User: What surface does this small helical binder cover on its target, an mRNA interferase from Deinococcus?

The target sequence is MRRGEVWDIRYPLVARENSEPYGHGPVVIISSDRFNESAIRTVLIAVLTSNLRLERAPGNVLLIADSGNGLASDSVLNVSQLLVVDKARLVSRRGAIDEVSLELLDRGLKLVLALI

The starting binder is SVEELIEEVRELAEAREFGGEELAAKLEEYSEEEMAEFVEAADETGDFQLISDAFIMYVAYELLNS

This is the structural model for those sequences.
Amino acid sequence: MRRGEVWDIRYPLVARENSEPYGHGPVVIISSDRFNESAIRTVLIAVLTSNLRLERAPGNVLLIADSGNGLASDSVLNVSQLLVVDKARLVSRRGAIDEVSLELLDRGLKLVLALI
Amino acid sequence: SVEELIEEVRELAEAREFGGEELAAKLEEYSEEEMAEFVEAADETGDFQLISDAFIMYVAYELLNS
């Protein structure tokens, strides 16, 4: 599993003790390739939503469904909903977001993390 | 020690809450190896909040150096 990949996740999506929302559908891996390839049991993911109005939220990324990313419908990558999940929860790879979307994701994360 | 690394992760997470410039300055003090050690130490605790904070700090570090 690598950064920018779109994966199906085993349900229910377990959030930390009611502080984080549950998600539906696939997720996007945002933790680094070095980290994902290590023995560490977890990965960091960002939630996808079919609520396309959330594209307007600062830093969010619109993903147009295509064969490359494996999405069934257009989705918004929500950089405000980051979750840590066990690698065992990632069950099948759908695809990967393209290089342009990765650059937009990086800028969105910098905005949310206040890295200017 | 693991406890020292855990405290560094907590300090970096607090800096993130107060300003991105302070976080960036703090992250630039550490090597990539030191940042990886923070994530590994956090993972060893089983504390999901600490693991989440360490992951976010590592992603921030990589974005600063991209």
């Amino acid at each position: 599993m690598r950064r920018g990949e779109v994966w199906d996740i085993r349900y229910p999506l377990v959030a930390r003790e009611n502080s984080e929302p549950y998600g539906h559908g696939p997720v996007v891996i945002i933790s680094s390739d070095r980290f994902n390839e290590s023995a560490i049991r977890t990965v960091l993911i960002a939630v996808l939503t079919s609520n396309l109005r959330l594209e307007r939220a600062p830093g969010n990324v619109l993903l147009i469904a295509d064969s490359g990313n494996g999405l069934a419908s257009d989705s918004v990558l929500n950089v405000s909903q980051l979750l840590v999940v066990d690698k065992a929860r990632l069950v099948s790879r759908r695809g990967a977001i393209d290089e342009v979307s990765l650059e937009l994701l990086d800028r969105g994360l910098k905005l949310v993390l206040a890295l200017i | 020690s693991v406890e020292e690394l855990i405290e560094e992760v907590r300090e970096l997470a607090e800096a993130r809450e107060f300003g991105g410039e302070e976080l960036a300055a703090k992250l630039e003090e550490y090597s990539e190896e030191e940042m990886a050690e923070f994530v590994e130490a956090a993972d060893e605790t089983g504390d999901f909040q600490l693991i989440s904070d360490a992951f976010i700090m590592y992603v921030a570090y990589e974005l600063l150096n991209s």

Advisor: It covers a largely hydrophobic patch made of target F35, I40, T42, L44 and V84 and the C-terminal stretch from L109 to I116, with S32 and R34 along a polar edge. The binder's fourth helix makes most of the contact. All structures and binding effects here are computed by modelling the interface, and none is measured.

User: With that binder as the working design, take L23R/E32N. Binder L23 rests on target L115, and binder E32 forms a salt bridge with target R34. Is predicted affinity left intact?

Advisor: No, it drops sharply, and the model cannot place the binder reliably. Putting a charge beside a leucine and removing an ion pair could each be costly.

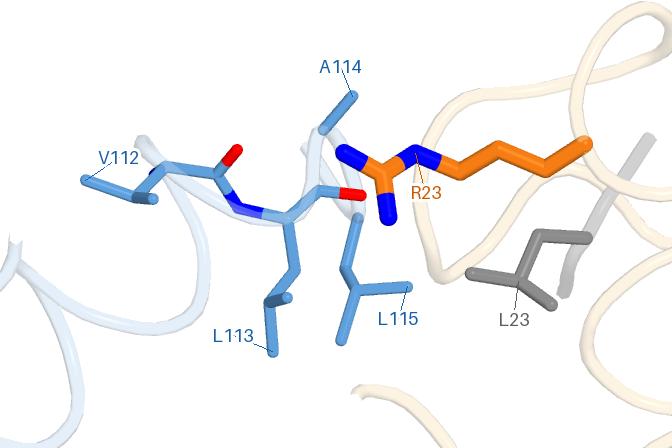
L23R overlaid on the earlier pose near target L113 and L115, with the old side chain gray, the new one orange and target residues blue. Here and below, any dashes link polar atoms that lie close in one sampled model; the discussion ignores those that don't recur across predictions.

User: In L63R/S66D, the binder's leucine lies against target D106, L109, K110 and L115, while its serine grazes K110. Which way does predicted binding move?

Advisor: Far downward, with no dependable pose. The new charges might seem to complement target D106 and K110, but arginine probably suits the neighboring leucines poorly.

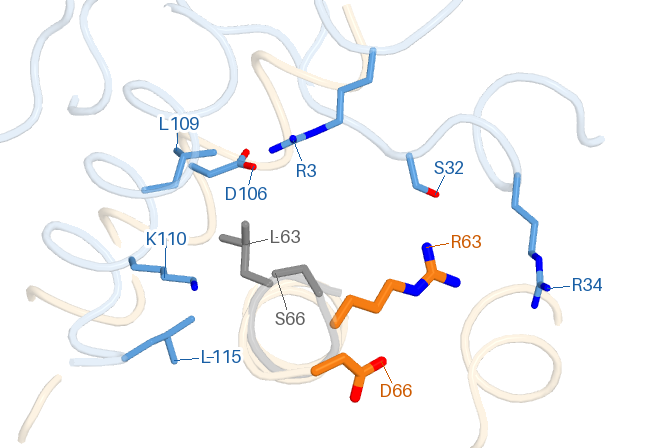
L63R/S66D overlaid on the earlier pose, with target D106, L109, K110 and L115.

User: M35L/Q49E changes two binder residues that make no lasting contact with the target. Is stronger binding expected?

Advisor: No, it is expected to weaken greatly, and the binder's placement becomes uncertain. The contacts offer no explanation.

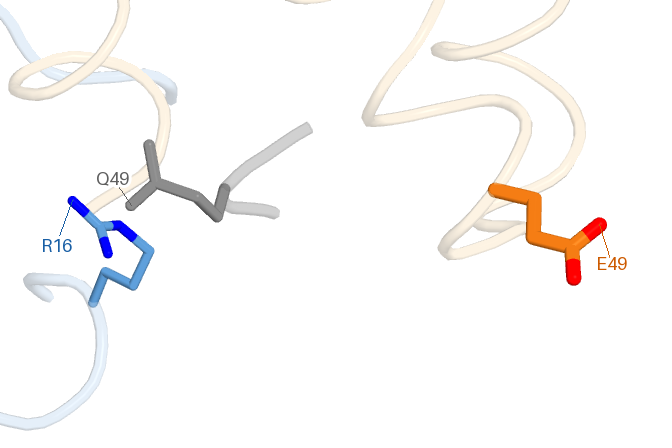
Q49E overlaid on the earlier pose, with target R16.

User: Binder E21, I56 and A60 touch target I116, L113 and L115, respectively. Is E21S/I56Y/A60K a predicted upgrade?

Advisor: No, a large downgrade, without a trustworthy pose. Tyrosine and lysine may be too bulky or polar for the target's leucines, though the effects cannot be separated.

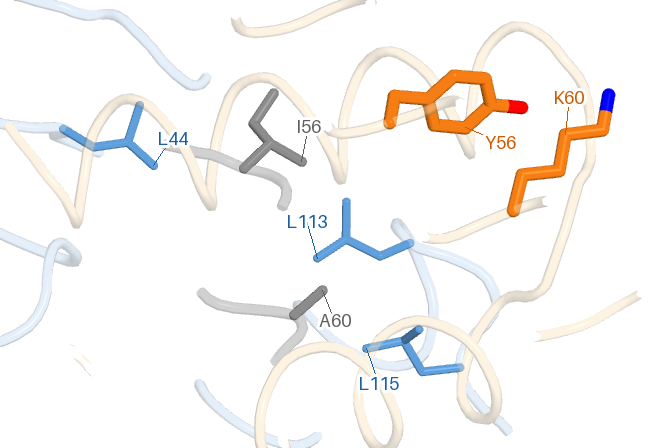
I56Y/A60K overlaid on the earlier pose, with target L44, L113 and L115.

User: E32R/F55L/L64F replaces the binder's salt-bridge partner for target R34, a ring nestled among target S31, F35, T42 and L44, and a leucine skimming target L115. Does affinity hold up in the model?

Advisor: No, modelled affinity falls steeply, and no clear binding mode emerges. Binder R32 could repel target R34, and leucine would fill less of the space that the ring occupies.

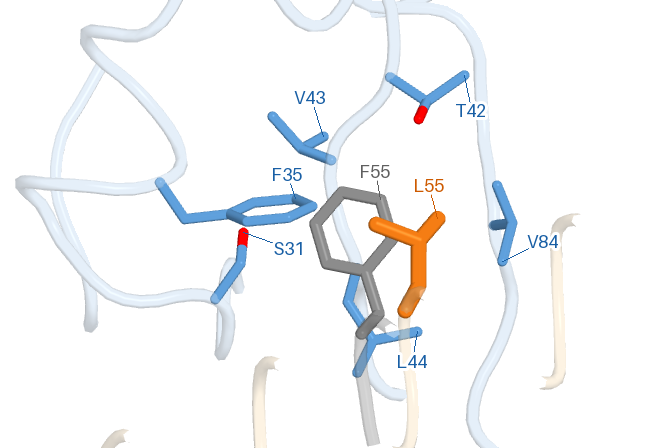
F55L with target S31, F35, T42, L44 and V84.

User: Binder A60 sits against target L115, which binder L64 only brushes. Where does A60Q/L64F take predicted binding?

Advisor: A long way down, with the docking unresolved. Both side chains grow, so crowding around target L115 is one possible cause.

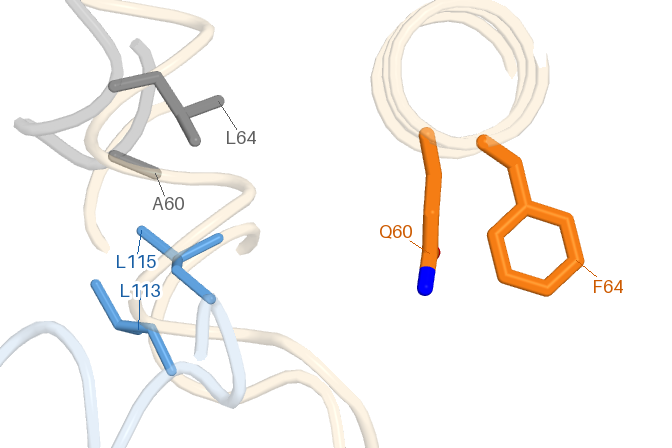
A60Q/L64F overlaid on the earlier pose, with target L113 and L115.

User: Neither binder residue in L5A/Q49D touches the target consistently. Does the model predict tighter binding?

Advisor: No, much weaker binding, with no settled pose. Alanine might loosen the binder's core, or an acid at binder position 49 might be unfavorable, but the contacts do not say.

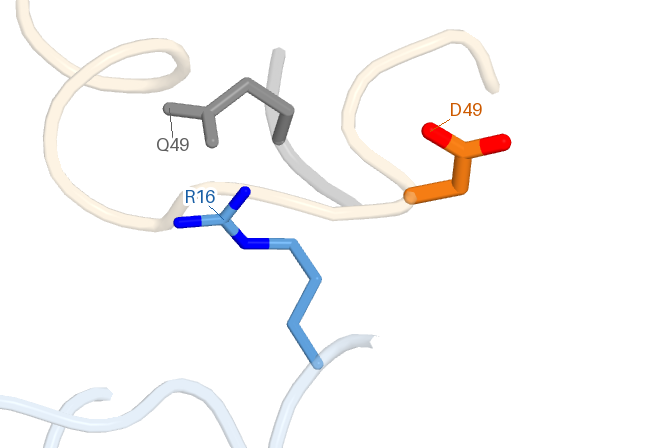
Q49D overlaid on the earlier pose, with target R16.

User: Binder S52 and L64 only just reach target V84 and L115, respectively. Is S52T/L64F a computed upgrade?

Advisor: No, a severe downgrade, and the model is unsure where the binder sits. Threonine is less favorable in helices and phenylalanine needs more room, so either could contribute.

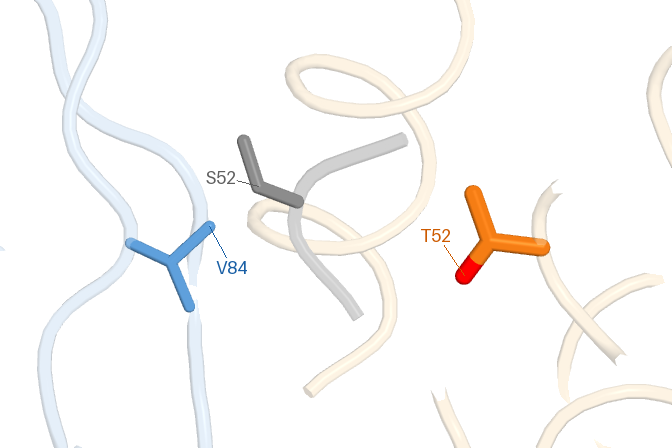
S52T overlaid on the earlier pose, with target V84.

User: Binder Y58 lightly touches target S32 and R34, and binder L64 grazes target L115. Does Y58I/L64Q preserve predicted affinity?

Advisor: No, it falls heavily, with no reliable placement. Isoleucine lacks tyrosine's reach and hydroxyl group, which may matter at that polar edge, while glutamine is a less natural neighbor for leucine.

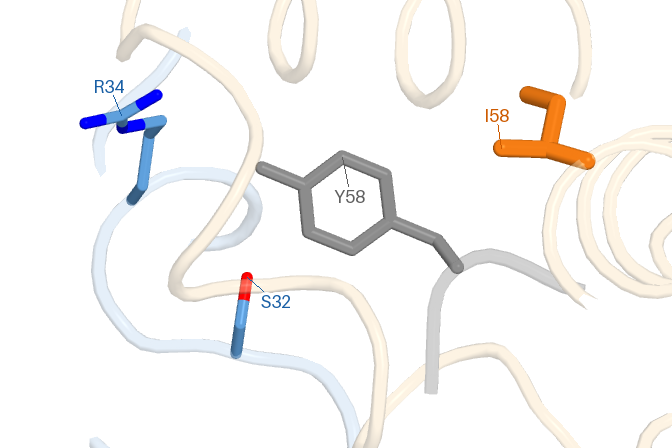
Y58I overlaid on the earlier pose, with target S32 and R34.

User: In Q49E/F55M, the binder's glutamine has no stable partner, and its ring contacts target S31, F35, T42 and L44. In what direction is binding expected to move?

Advisor: Steeply downward, leaving the pose in doubt. Flexible methionine may be a poor stand-in for a flat ring. However, every variant so far with an acid at binder position 49 fares badly, so that substitution is also suspect.

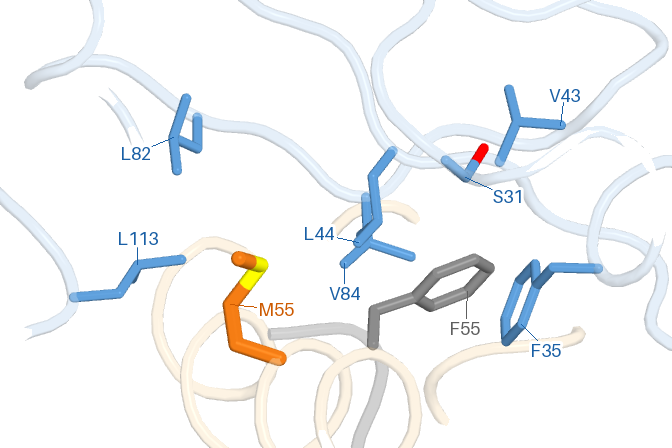
F55M with target S31, F35, L44 and V84.

User: Binder F48 leans on target T42 and V84, while binder D53 has no regular contact. Does F48R/D53K bring stronger predicted binding?

Advisor: Yes, much stronger, and this variant becomes the working design. Binder R48 still touches target V84 and adds a salt bridge to target D86, while binder K53 finds no steady partner. Arginine probably suits this rim because its carbon chain can cover the valine while its tip reaches the acid, though K53 may help by shifting the binder's charge.

Elsewhere, binder G20 and L23 gain contact with target L113, and binder A36 with target R34. Binder E40 leaves target I40, and binder A60 and L63 ease off target L115.

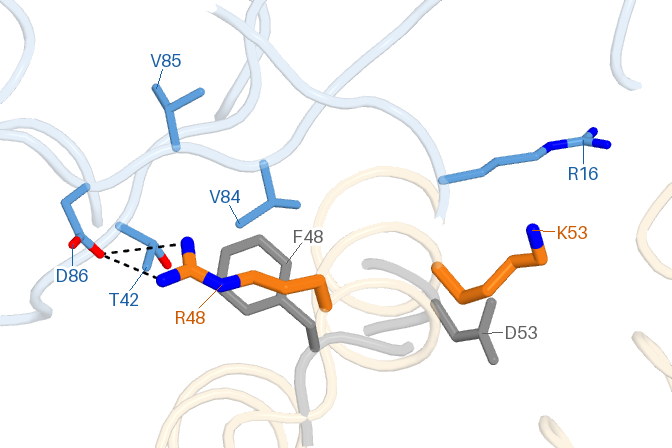
F48R/D53K with target T42, V84 and D86.

User: In this working design, binder E33 forms a salt bridge with target R34, and binder M35 has no lasting target contact. Is E33D/M35L an upgrade in the model?

Advisor: Yes, a clear predicted upgrade, and both substitutions are carried forward. Binder D33 keeps the salt bridge, L35 stays off the target, and F55 now reaches target V84. The shorter acid may seat the helix better, or leucine may firm up the core. Evidently M35L, part of an earlier poor variant, is acceptable in this setting.

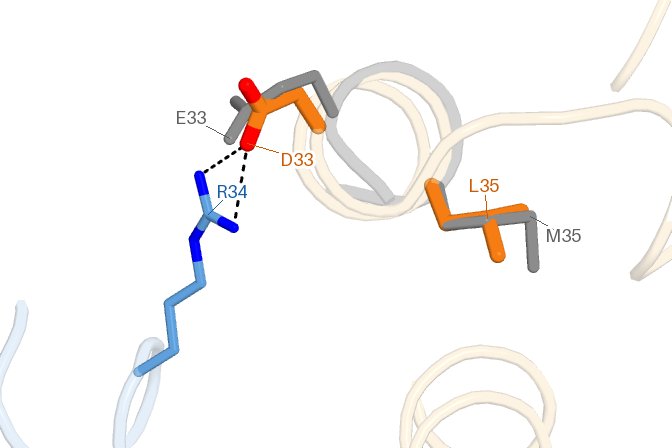
E33D/M35L with target R34.

User: Binder A60 now just skims target L113 and L115, and binder L63 lies against target D106, L109 and K110. Does predicted affinity survive A60V/L63M?

Advisor: No, it plunges, and the binder has no convincing pose. Both substitutions stay hydrophobic, so shape may matter here. Every larger residue tried at binder position 60 fares poorly, though always alongside other changes.

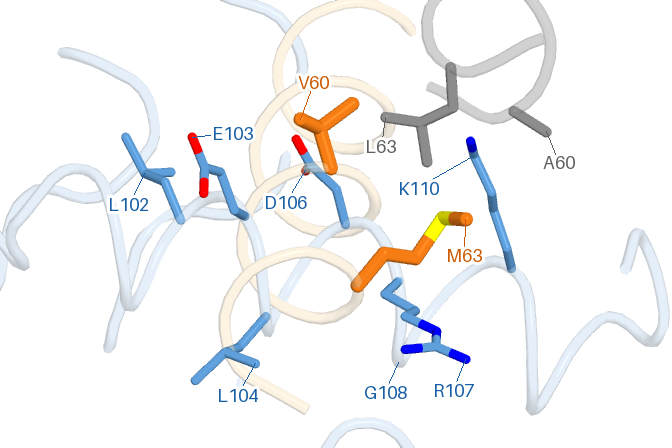
A60V/L63M overlaid on the earlier pose, with target D106, R107 and K110.

User: Binder F18 brushes target L113, while binder E28 and F38 have no consistent target contact. Which way does F18K/E28A/F38Q shift computed binding?

Advisor: Clearly upward, so all three join the working design. None of the new residues holds a target contact. Instead, binder D43 gains a hydrogen bond to the backbone of target T42, and binder F55 reaches target I40. Binder G20 loses its hydrogen bond to target L113, and binder L23 lets go of target L113 and L115. The benefit seems indirect, perhaps from the helices settling differently.

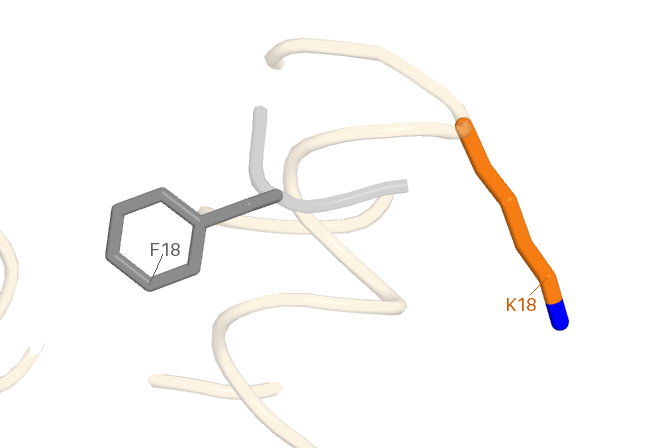
F18K with the old binder overlaid on the new pose and no target residue close enough to draw.

User: Binder E21 now grazes target A114, binder I56 presses on target L82 and L113, and binder E62 hydrogen-bonds to target S32. Is E21F/I56N/E62S predicted to bind more strongly?

Advisor: No, predicted binding is plainly weaker. Binder F21 and S62 find no steady partners, and N56 only skims target L44, L82 and L113. Binder Y58 loses a hydrogen bond to target R34, although binder D43 gains contact with target R41. Asparagine likely covers the leucines poorly, and serine seems too short to reach target S32.

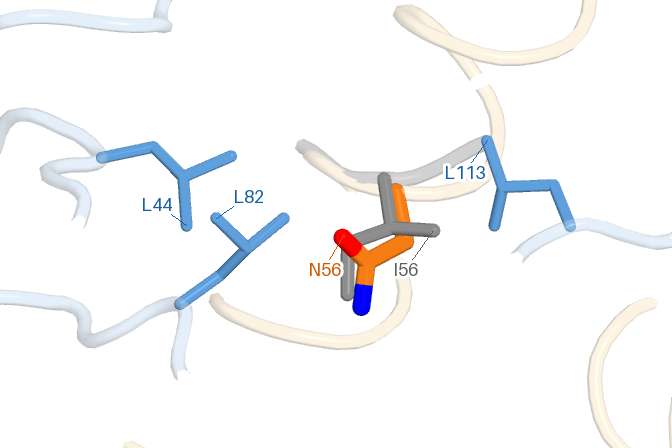
I56N with target L44, L82 and L113.

User: Binder I51 rests on target V84, and binder V59 lightly touches target I30 and L109. Is I51W/V59M an expected upgrade?

Advisor: No, a large downgrade. Binder W51 reaches target T42 as well as V84, and binder M59 settles against target L109. But binder D43 loses its bond to the target T42 backbone, and binder F55 loses target I40 and V43. The extra bulk probably displaces better contacts.

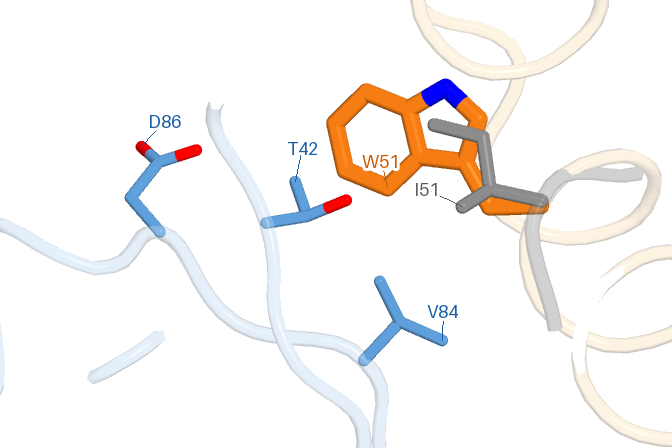
I51W with target T42, V84 and D86.

User: Binder F55 is now surrounded by target S31, F35, I40, T42, V43, L44 and V84, and binder L64 sits on target L115. Does F55Y/L64F leave modelled affinity intact?

Advisor: No, it drops clearly. Binder Y55 hydrogen-bonds to the side chain and backbone of target T42 but loses I40 and V43, and binder F64 only grazes target L115. Binder D43 gives up its bond to that same backbone, and binder I56 comes off target L82. The hydroxyl may simply trade one hydrogen bond for another while disturbing the fit, though L64F could share the cost.

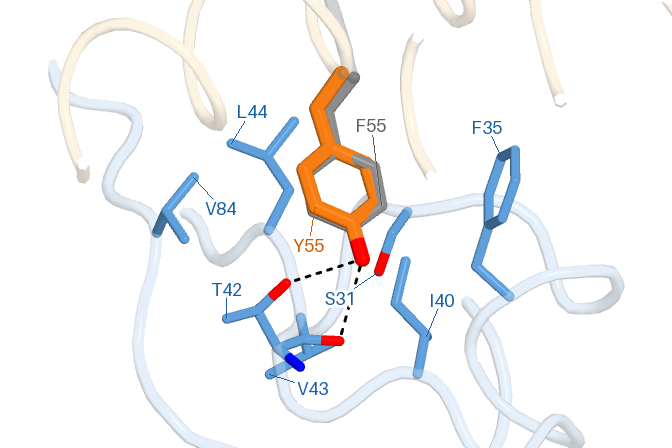
F55Y with target F35, I40, T42, V43 and L44.

User: E32W/S52F/V59Y changes binder residues in only light contact: E32 with target R34, S52 with target L44 and V84, and V59 with target I30 and L109. Where does predicted binding go?

Advisor: Far downward. Binder W32 still only brushes target R34, while binder F52 presses on target L44, L82 and V84. Binder Y59 meets target I30 and L109 and hydrogen-bonds to target R3 and D106, and binder D43 picks up target R41. Yet binder I56 loses target L82, and binder Y58 and E62 lose their hydrogen bonds to target R34 and S32. The rings may prop the helix out of position.

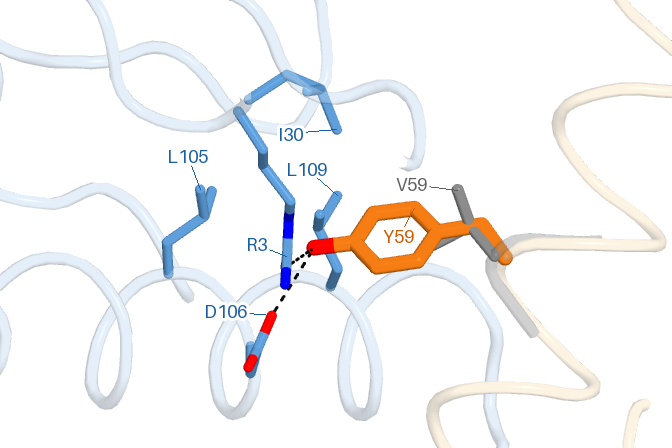
V59Y with target R3, I30, D106 and L109.

User: Which design comes out best, and what does this target want from a binder?

Advisor: The best carries F18K/E28A/E33D/M35L/F38Q/F48R/D53K. It is predicted to bind far better than the starting binder, and its interface is modelled with confidence.

Its sequence is SVEELIEEVRELAEAREKGGEELAAKLAEYSEDELAEQVEAADETGDRQLISKAFIMYVAYELLNS

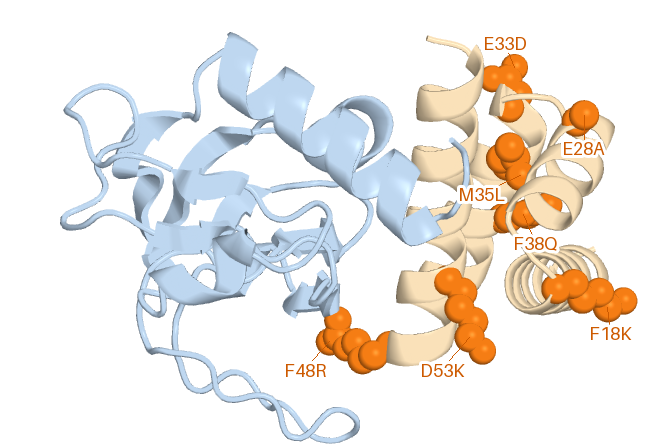
The final complex, with the target pale blue, the binder pale orange and side chains that differ from the start as orange spheres.

The predictions favor phenylalanine at binder position 55, in the hollow around target F35, T42 and L44. Around it they favor medium-sized aliphatic side chains: binder I51 on target V84, I56 on target L82 and L113, L63 on target L109, and L64 on target L115.

At the rim, they favor matched polar partners: binder R48 for target D86, D33 and Y58 for target R34, E62 for target S32, and D43 for the backbone of target R41 and T42.

They disfavor extra bulk at binder positions 51, 52, 59, 60 and 64, polar replacements at 56 and 63, any tested replacement for F55, and possibly an acid at 49. Because the substitutions always come in groups, these preferences are inferences. Added contacts appear to help only when the existing fit around binder F55 survives.